We start with an antibody Fv, modelled against a largely helical face of a STAS domain-containing protein from Hymenobacter.

The target sequence, which may be one domain of that protein: MLTVYCDQLPNSYLLILASERQATDPHALARALGRAGRSGKTSVWVDCSLLALADATPDTGLLLRAYHEAFAARGIEMVVAHASPELRQCLVGPRSKPGPALVDSLVDASNFKLLPALE

The starting design: VH: QVQLQQSGADLVRPGASVKLSCTASGFTFTSYEMHWVKQRPEQGLEWIGRITPRNGDTKYAPKFQDKATLTADTSSNTAYLQLSSLTSEDTAVYYCGRGYFFDSWGQGTTLTVSS VL: DIVMTQSQKLMSTSVGDRVSITCKASQIIEIHVAWYQQKPGQSPKPLIYLLNNRHTGVPDRFTGSGSGTDFTLTINNVQSDDLADYFCLQTYSSTYTFGAGTKLELK

Modelled complex:
């Protein structure tokens, strides 16, 4: 099952997705995304490096995409690091509605810039 | 291709127990939670609970805590709803549903509890 | 438990109209609302998940909107095939709850 660890960085809200056998709450990610959206940060970083393939389910991808769209409407970017190939496939959106930024590491996330929402 | 096939209609007496089944095909069963829903005419849809087939973890609505038992068999891709101490209030259609978002529903099983 | 209230039990409309079906949550549930369509003798059909995301195969004339506690399913250009019961669902809590439903019929 999936557990979410949170940390606040100067401009980003960090979520670390981890696979843990004692985890029993399927809503942990949804609640953490809600907290991230209320944090006042301009970006949300999602680190999947501790996420086992078995916990990178299609529902996880759908939830991340939905929050990406909600965040983008408010000028908040989402960056996902270390996504497995299976999770990346769930996160890629159509050309008219792109998914969150996918990077190999959080160092690459620090170079990401916000989409121009006012143009 | 995604299919949830539920067991056939059942007629049972008050006080008995029944075990309804929902067999999954066309997807990886252990990647999804399985949910159960009760529907009576004029009562709408009532969420009974969910099971996580990979580890057997369950959550029940308070109303069904002492009525329903959810189990799953990953070798047969089948989720089960057991109902105990049946009364006429248990006469309903029961649905299984796939995943956090209920993106696929079984065809429903009609249970009739009658003396 | 989070109560989902669909205050409109029955709505009458005409083909081609725009219809808005509402659902109110008893607490903030953010984007965690879903919508289902059910026709007599059939299983519920998923329409919308997480506020405004259409399930595969759902026509563009179905849209979801709202915020926090107040949610709307909008059906543009109503077709006769859209006559059904519509239910909202909250998935915010680990204990899911449905609205009581709204029946859509033709005038």
């Amino acid at each position: 099952m999936l557990t979410v660890y949170c940390d606040q960085l100067p401009n980003s809200y960090l979520l670390i997705l981890a696979s843990e056998r004692q985890a029993t709450d399927p809503h942990a990610l949804a609640r953490a995304l809600g907290r991230a959206g209320r944090s006042g940060k301009t970006s949300v970083w999602v680190d999947c490096s501790l996420l086992a393939l078995a916990d990178a389910t299609p529902d996880t991808g759908l939830l991340l995409r939905a929050y990406h769209e909600a965040f983008a409407a408010r000028g908040i970017e989402m960056v996902v690091a270390h996504a497995s190939p299976e999770l990346r496939q769930c996160l890629v959106g159509p050309r008219s509605k792109p998914g969150p930024a996918l990077v190999d590491s959080l160092v690459d996330a620090s170079n990401f810039k916000l989409l121009p929402a006012l143009e | 291709q995604v299919q949830l096939q539920q067991s056939g209609a059942d007629l049972v007496r008050p006080g008995a127990s029944v075990k309804l089944s929902c067999t999954a095909s066309g997807f990886t069963f252990t990647s999804y939670e399985m949910h159960w829903v009760k529907q009576r005419p004029e009562q709408g849809l009532e969420w009974i609970g969910r099971i996580t087939p990979r580890n057997g973890d369950t959550k029940y609505a308070p109303k069904f805590q002492d009525k329903a038992t959810l189990t799953a068999d990953t070798s047969s891709n089948t989720a089960y709803l057991q109902l105990s101490s049946l009364t006429s209030e248990d006469t309903a259609v029961y649905y299984c549903g796939r995943g956090y978002f209920f993106d696929s529903w079984g065809q429903g099983t009609t249970l009739t509890v009658s003396s | 438990d989070i109560v989902m209230t669909q205050s409109q039990k029955l709505m009458s409309t005409s083909v081609g109209d725009r219809v808005s079906i509402t659902c109110k949550a008893s607490q903030i549930i953010e984007i965690h609302v879903a919508w289902y369509q059910q026709k007599p003798g059939q299983s519920p059909k998923p329409l919308i998940y997480l506020l405004n995301n259409r399930h595969t195969g759902v026509p563009d004339r179905f849209t979801g909107s709202g915020s926090g506690t107040d949610f709307t399913l909008t059906i543009n250009n109503v077709q006769s095939d859209d006559l059904a019961d519509y239910f909202c669902l909250q998935t915010y809590s680990s204990t899911y709850t449905f609205g009581a439903g709204t029946k859509l019929e033709l005038k």

Every structure here is predicted, and every verdict on binding comes from scoring those computed interfaces, with nothing measured. Binder residues are marked HC or LC, for heavy or light chain, and unmarked residues belong to the target. Numbering runs sequentially along each chain.

The heavy chain covers the target's Pro26 and reaches across to Asp59 and Leu62, with a salt bridge from HC Arg54 to Asp55. The light chain lies against the helix carrying Leu63, Ala66 and Tyr67, while its CDR-L3 loop meets His27. This is our initial template, the running best on which each swap is made.

Trial 1 swaps LC Thr91 to His in CDR-L3, and predicted binding is weaker. Both residues hydrogen-bond to His27 through the backbone, so the contacts don't explain the drop. The larger ring may simply fit the loop less comfortably. We keep threonine.

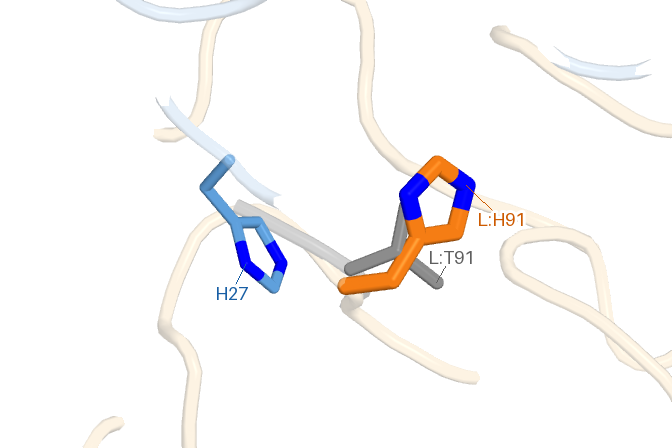
LC Thr91 to His beside His27, with the old side chain gray, the new one orange and the target's residues blue. Here and below, any dashes link polar atoms that lie close in one sampled model; only those that persist from model to model count as bonds in the text.

Trial 2 takes LC Glu30 to Pro in CDR-L1. By the model, this design is far less likely to bind. Glutamate forms a salt bridge with Arg38 and a hydrogen bond with Tyr67. Proline's side chain can do neither and may also distort the loop, but the variant cannot be placed reliably, so we cannot read its contacts.

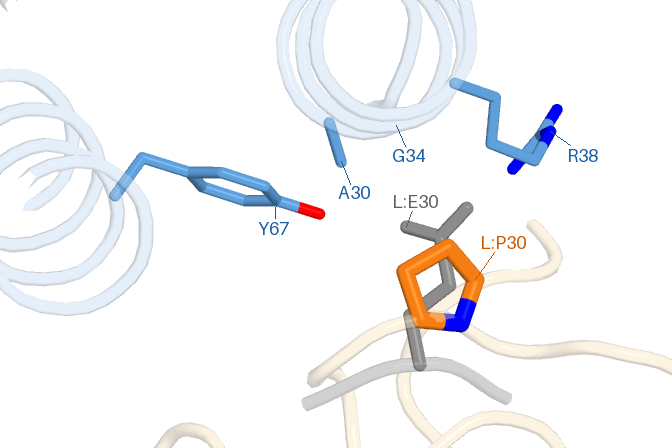
LC Glu30 to Pro, with the target's Ala30, Gly34, Arg38 and Tyr67.

Trial 3 takes LC Glu30 to Asp, which is superior by the score and becomes the template. The shorter acid keeps the hydrogen bond to Tyr67, though the Arg38 salt bridge is absent from this structure. The negative charge is preserved, but these contacts offer no clear reason for the gain.

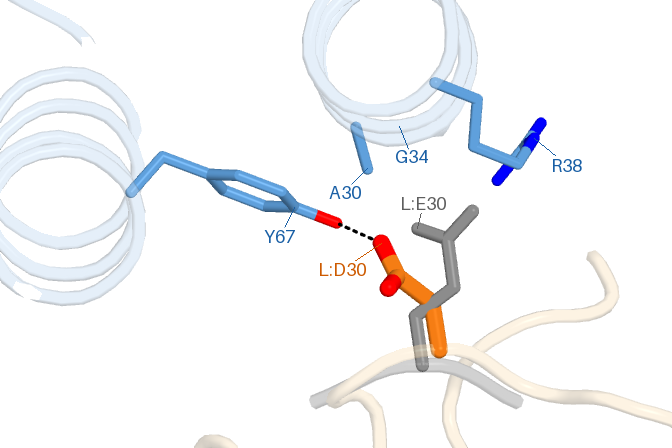
LC Glu30 to Asp, with the target's Ala30, Gly34, Arg38 and Tyr67.

In trial 4, LC Ser94 to Gly in CDR-L3 gives weaker predicted binding. Serine only grazes His27, and glycine grazes both His27 and Arg31. Elsewhere, LC Tyr92 settles against Arg31, while HC Thr52 leaves Met1. Glycine's flexibility might loosen the loop, though the mixed contacts leave the cause open. Serine stays.

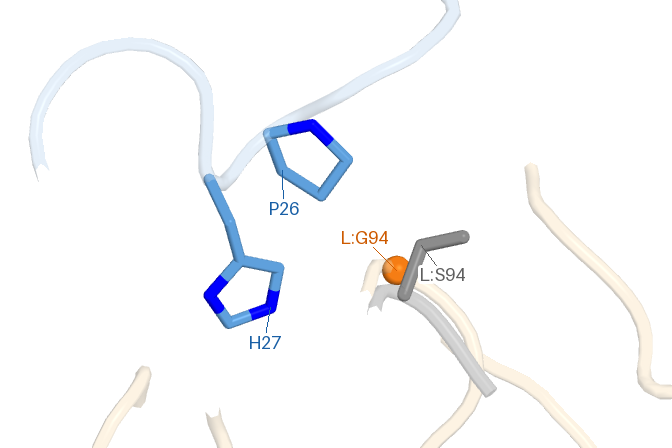
LC Ser94 to Gly, near Pro26 and His27.

Trial 5, in the same loop, swaps LC Tyr92 to Leu. The model rates it more likely to bind, and we carry it forward. Tyrosine merely brushes His27, Arg31 and Arg38, whereas leucine packs against Arg31, perhaps because its compact, branched shape suits arginine's hydrocarbon stem. HC Tyr100 also gains contact with Ala30, although LC Asp30 loses its hydrogen bond to Tyr67.

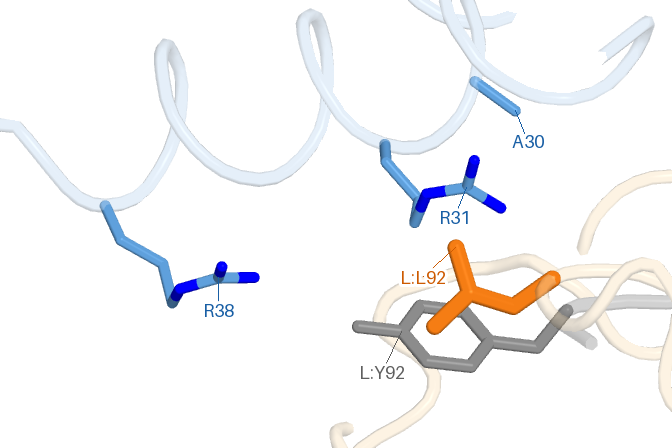
LC Tyr92 to Leu, with Ala30, Arg31 and Arg38.

Trial 6 changes LC His32 to Asp in CDR-L1. Predicted binding is stronger, so this swap joins the template. Histidine touches Ala30 and Tyr67 and hydrogen-bonds to the latter. Aspartate gives up Ala30 but keeps both the packing and the bond at Tyr67, and a carboxylate is plausibly the better acceptor for that hydroxyl. Meanwhile HC Tyr100 trades its Ala30 contact for a hydrogen bond to the Pro26 backbone, which may contribute, even as HC Phe101 loses some packing.

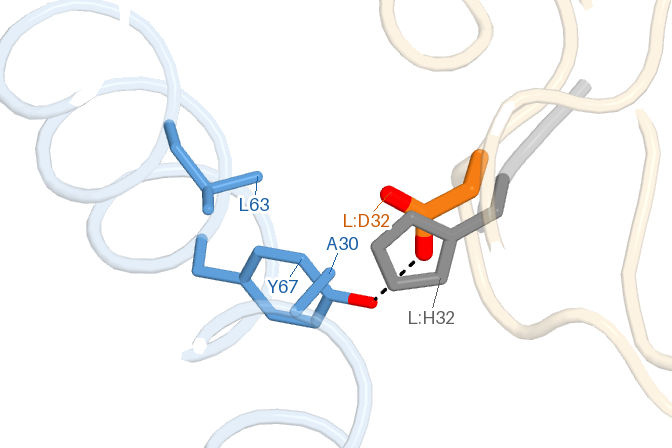
LC His32 to Asp, with Ala30, Leu63 and Tyr67.

In trial 7, LC Ser93 to Asp comes out about level by the score. Either residue sits at the fringe of His27 and Arg31, and the added charge finds no salt bridge with the arginine. The template stands.

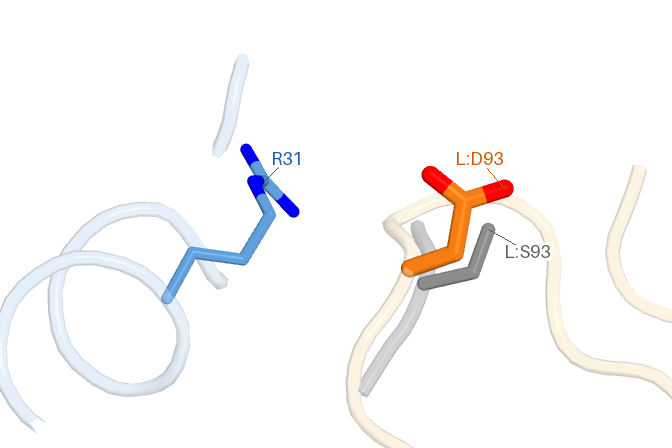
LC Ser93 to Asp, beside Arg31.

Trial 8 moves to CDR-H3 and swaps HC Phe101 to Tyr, leaving predicted binding essentially unchanged. Both rings rest on Leu62, and the hydroxyl appears to add nothing to this hydrophobic contact. We retain phenylalanine.

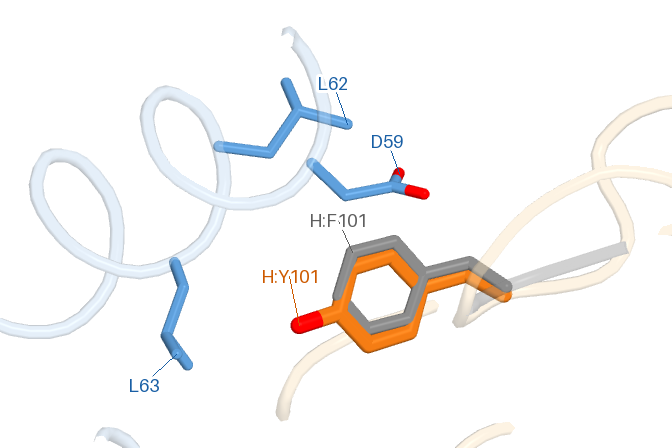
HC Phe101 to Tyr, with Asp59, Leu62 and Leu63.

Trial 9 takes LC Ser93 to Val, and the model finds it about as likely to bind. Valine remains as peripheral to His27 and Arg31 as serine. Its neighbours make what may be an even trade: LC Ser94 gains a hydrogen bond to Asp25, and LC Leu92 loses a backbone hydrogen bond to Arg31. Serine stays at this apparently tolerant position.

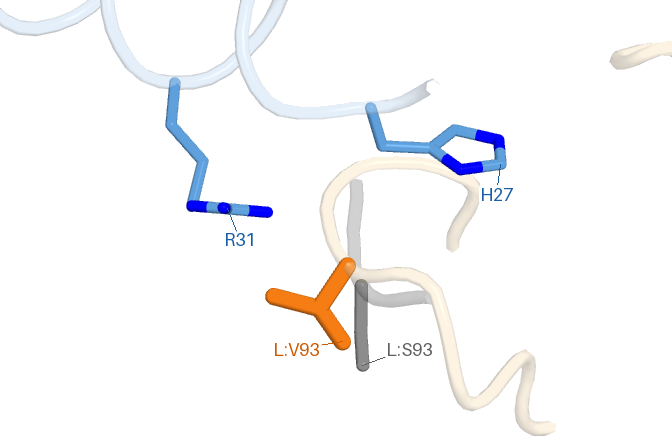
LC Ser93 to Val, near His27 and Arg31.

Trial 10, HC Phe101 to Gly, is inferior by the score. With the ring gone, this position loses Leu62 and has no consistent contact with the target. LC Leu50 picks up Leu62, while HC Tyr100 leaves Pro26 for Ala30 and Leu63. The ring, which we keep, probably both covers a hydrophobic patch and helps position its neighbour.

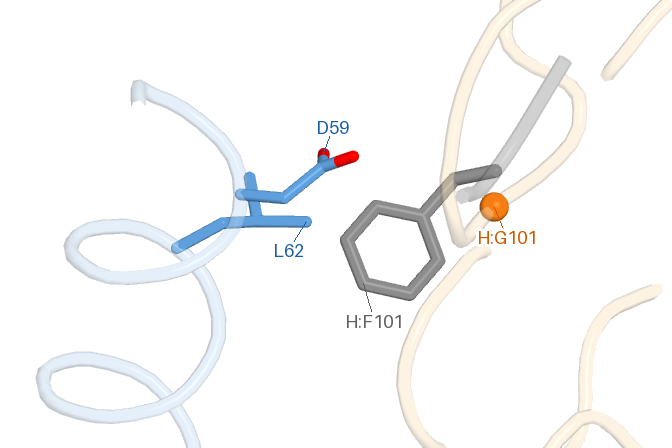
HC Phe101 to Gly, with Asp59 and Leu62.

With LC Asp30 to Leu in trial 11, predicted binding is weaker. In the current template, aspartate lies against Tyr67 and does form a salt bridge with Arg38. Leucine keeps Tyr67 and reaches Arg74 but cannot pair charges, and HC Tyr100 again lets go of Pro26. Extra packing seems a poor substitute for the acid, so aspartate remains.

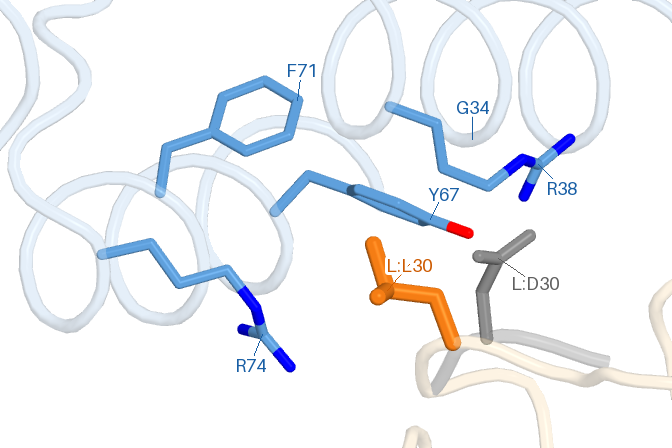
LC Asp30 to Leu, with Arg38, Tyr67, Phe71 and Arg74.

Trial 12 swaps LC Ile31 to Trp in CDR-L1. The result is far inferior by the score. Isoleucine nestles against Ala66, Tyr67 and Ala70. Tryptophan keeps Tyr67 but otherwise meets Gly34, Gly37, Arg38, Phe71 and Arg74. The whole binder shifts, and HC Glu33 and HC Tyr100 both lose Pro26. The indole is probably too bulky for the original seat, so its new contacts come at a cost across the interface.

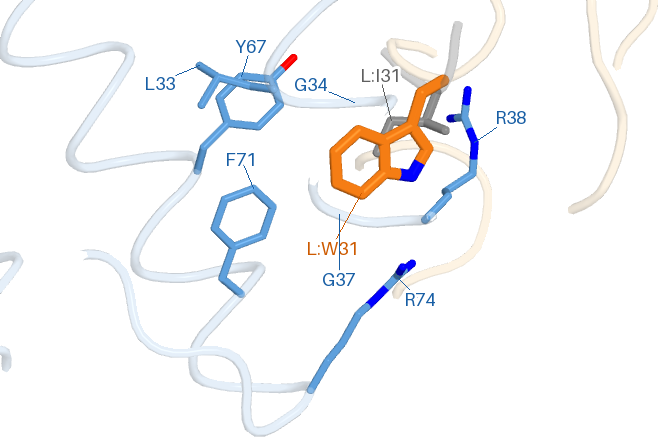
LC Ile31 to Trp, with the old binder laid onto the new pose, near Gly34, Arg38, Tyr67, Phe71 and Arg74.

Trial 13 changes LC Tyr96 to Ile in CDR-L3, making the design less likely to bind, by the model. Tyrosine both packs against His27 and hydrogen-bonds to it, while isoleucine offers only packing. HC Tyr100 also loses its bond to the Pro26 backbone. The missing polar contacts likely account for the decline, and tyrosine stays.

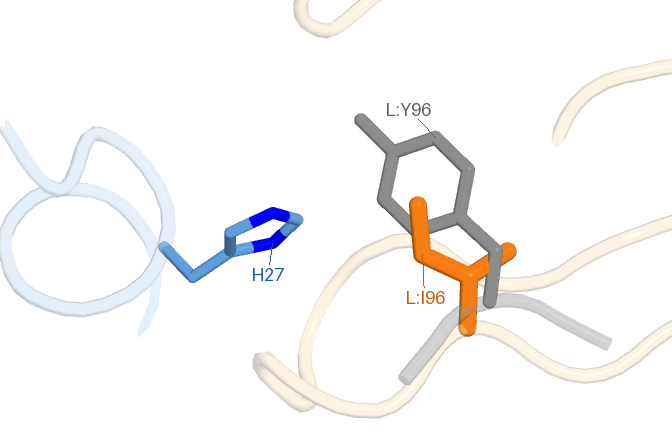
LC Tyr96 to Ile, beside His27.

Trial 14 takes LC Asp30 to Glu, and the score is much the same. Both acids pair with Arg38 and rest on Tyr67. Aspartate's earlier advantage doesn't show now that other positions have changed, which suggests that charge matters more than length in this setting. The template keeps aspartate.

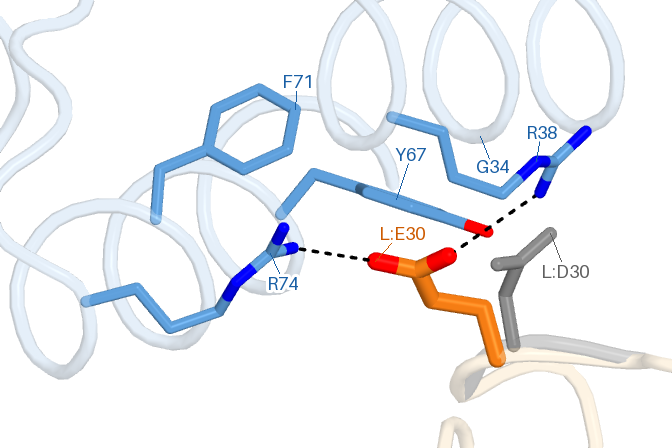
LC Asp30 to Glu, with Arg38, Tyr67, Phe71 and Arg74.

Trial 15 swaps LC Ile31 to Phe, and predicted binding is much weaker. The ring abandons Ala66, Tyr67 and Ala70 for Gly34, Arg35 and Arg38. The binder moves again, breaking the salt bridge from HC Arg54 to Asp55 and the bond from HC Tyr100 to Pro26. As with tryptophan, a large aromatic seems unable to fit where isoleucine does.

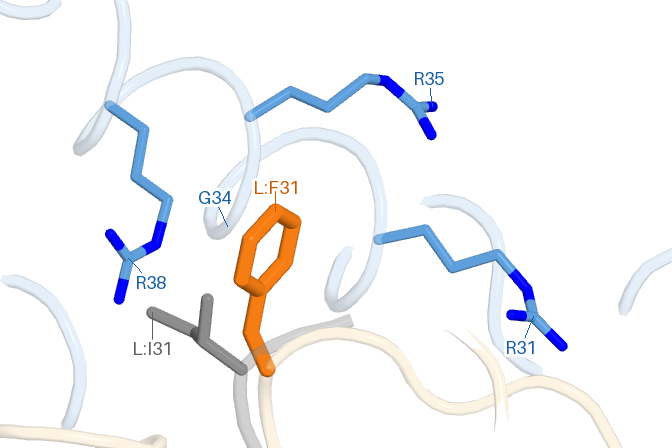
LC Ile31 to Phe, with the old binder laid onto the new pose, near Arg31, Gly34, Arg35 and Arg38.

The best design is therefore the template from trial 6, carrying LC Glu30 to Asp, LC His32 to Asp and LC Tyr92 to Leu. It is far superior to the start by the score, and its interface is predicted with confidence.

Its sequence: VH: QVQLQQSGADLVRPGASVKLSCTASGFTFTSYEMHWVKQRPEQGLEWIGRITPRNGDTKYAPKFQDKATLTADTSSNTAYLQLSSLTSEDTAVYYCGRGYFFDSWGQGTTLTVSS VL: DIVMTQSQKLMSTSVGDRVSITCKASQIIDIDVAWYQQKPGQSPKPLIYLLNNRHTGVPDRFTGSGSGTDFTLTINNVQSDDLADYFCLQTLSSTYTFGAGTKLELK

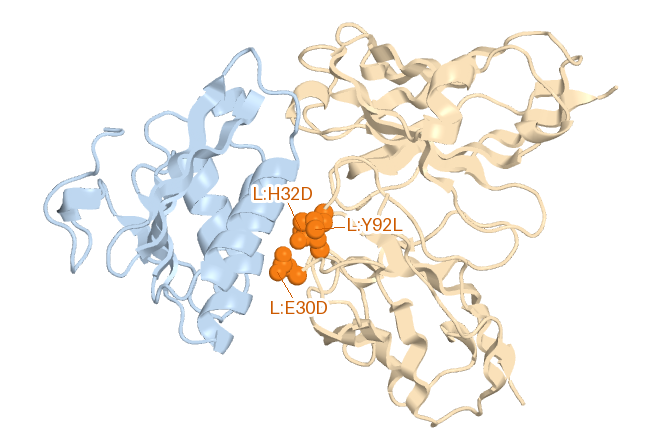
The whole final complex, target pale blue and binder pale orange, with the side chains that differ from the start as orange spheres.

So what does this target want from a binder? In CDR-L1, the predictions favor an acid at LC position 30 for Arg38, a compact hydrophobe such as LC Ile31 against Ala66, Tyr67 and Ala70, and LC Asp32 hydrogen-bonding to Tyr67. In CDR-L3, they favor LC Leu92 along Arg31 and LC Tyr96 for both packing and a hydrogen bond at His27, while LC position 93 tolerates the swaps tried.

At HC position 101, they favor a ring over Leu62, either phenylalanine or tyrosine. HC Tyr100 at Pro26 and Asp59, and HC Arg54 at Asp55, also carry the modelled interface, though neither is swapped here. The predictions argue against proline or leucine at LC position 30, histidine at LC position 91, isoleucine at LC position 96, and glycine at LC position 94 or HC position 101. They strongly disfavor large aromatics at LC position 31, where new local contacts come with a shift of the whole binder.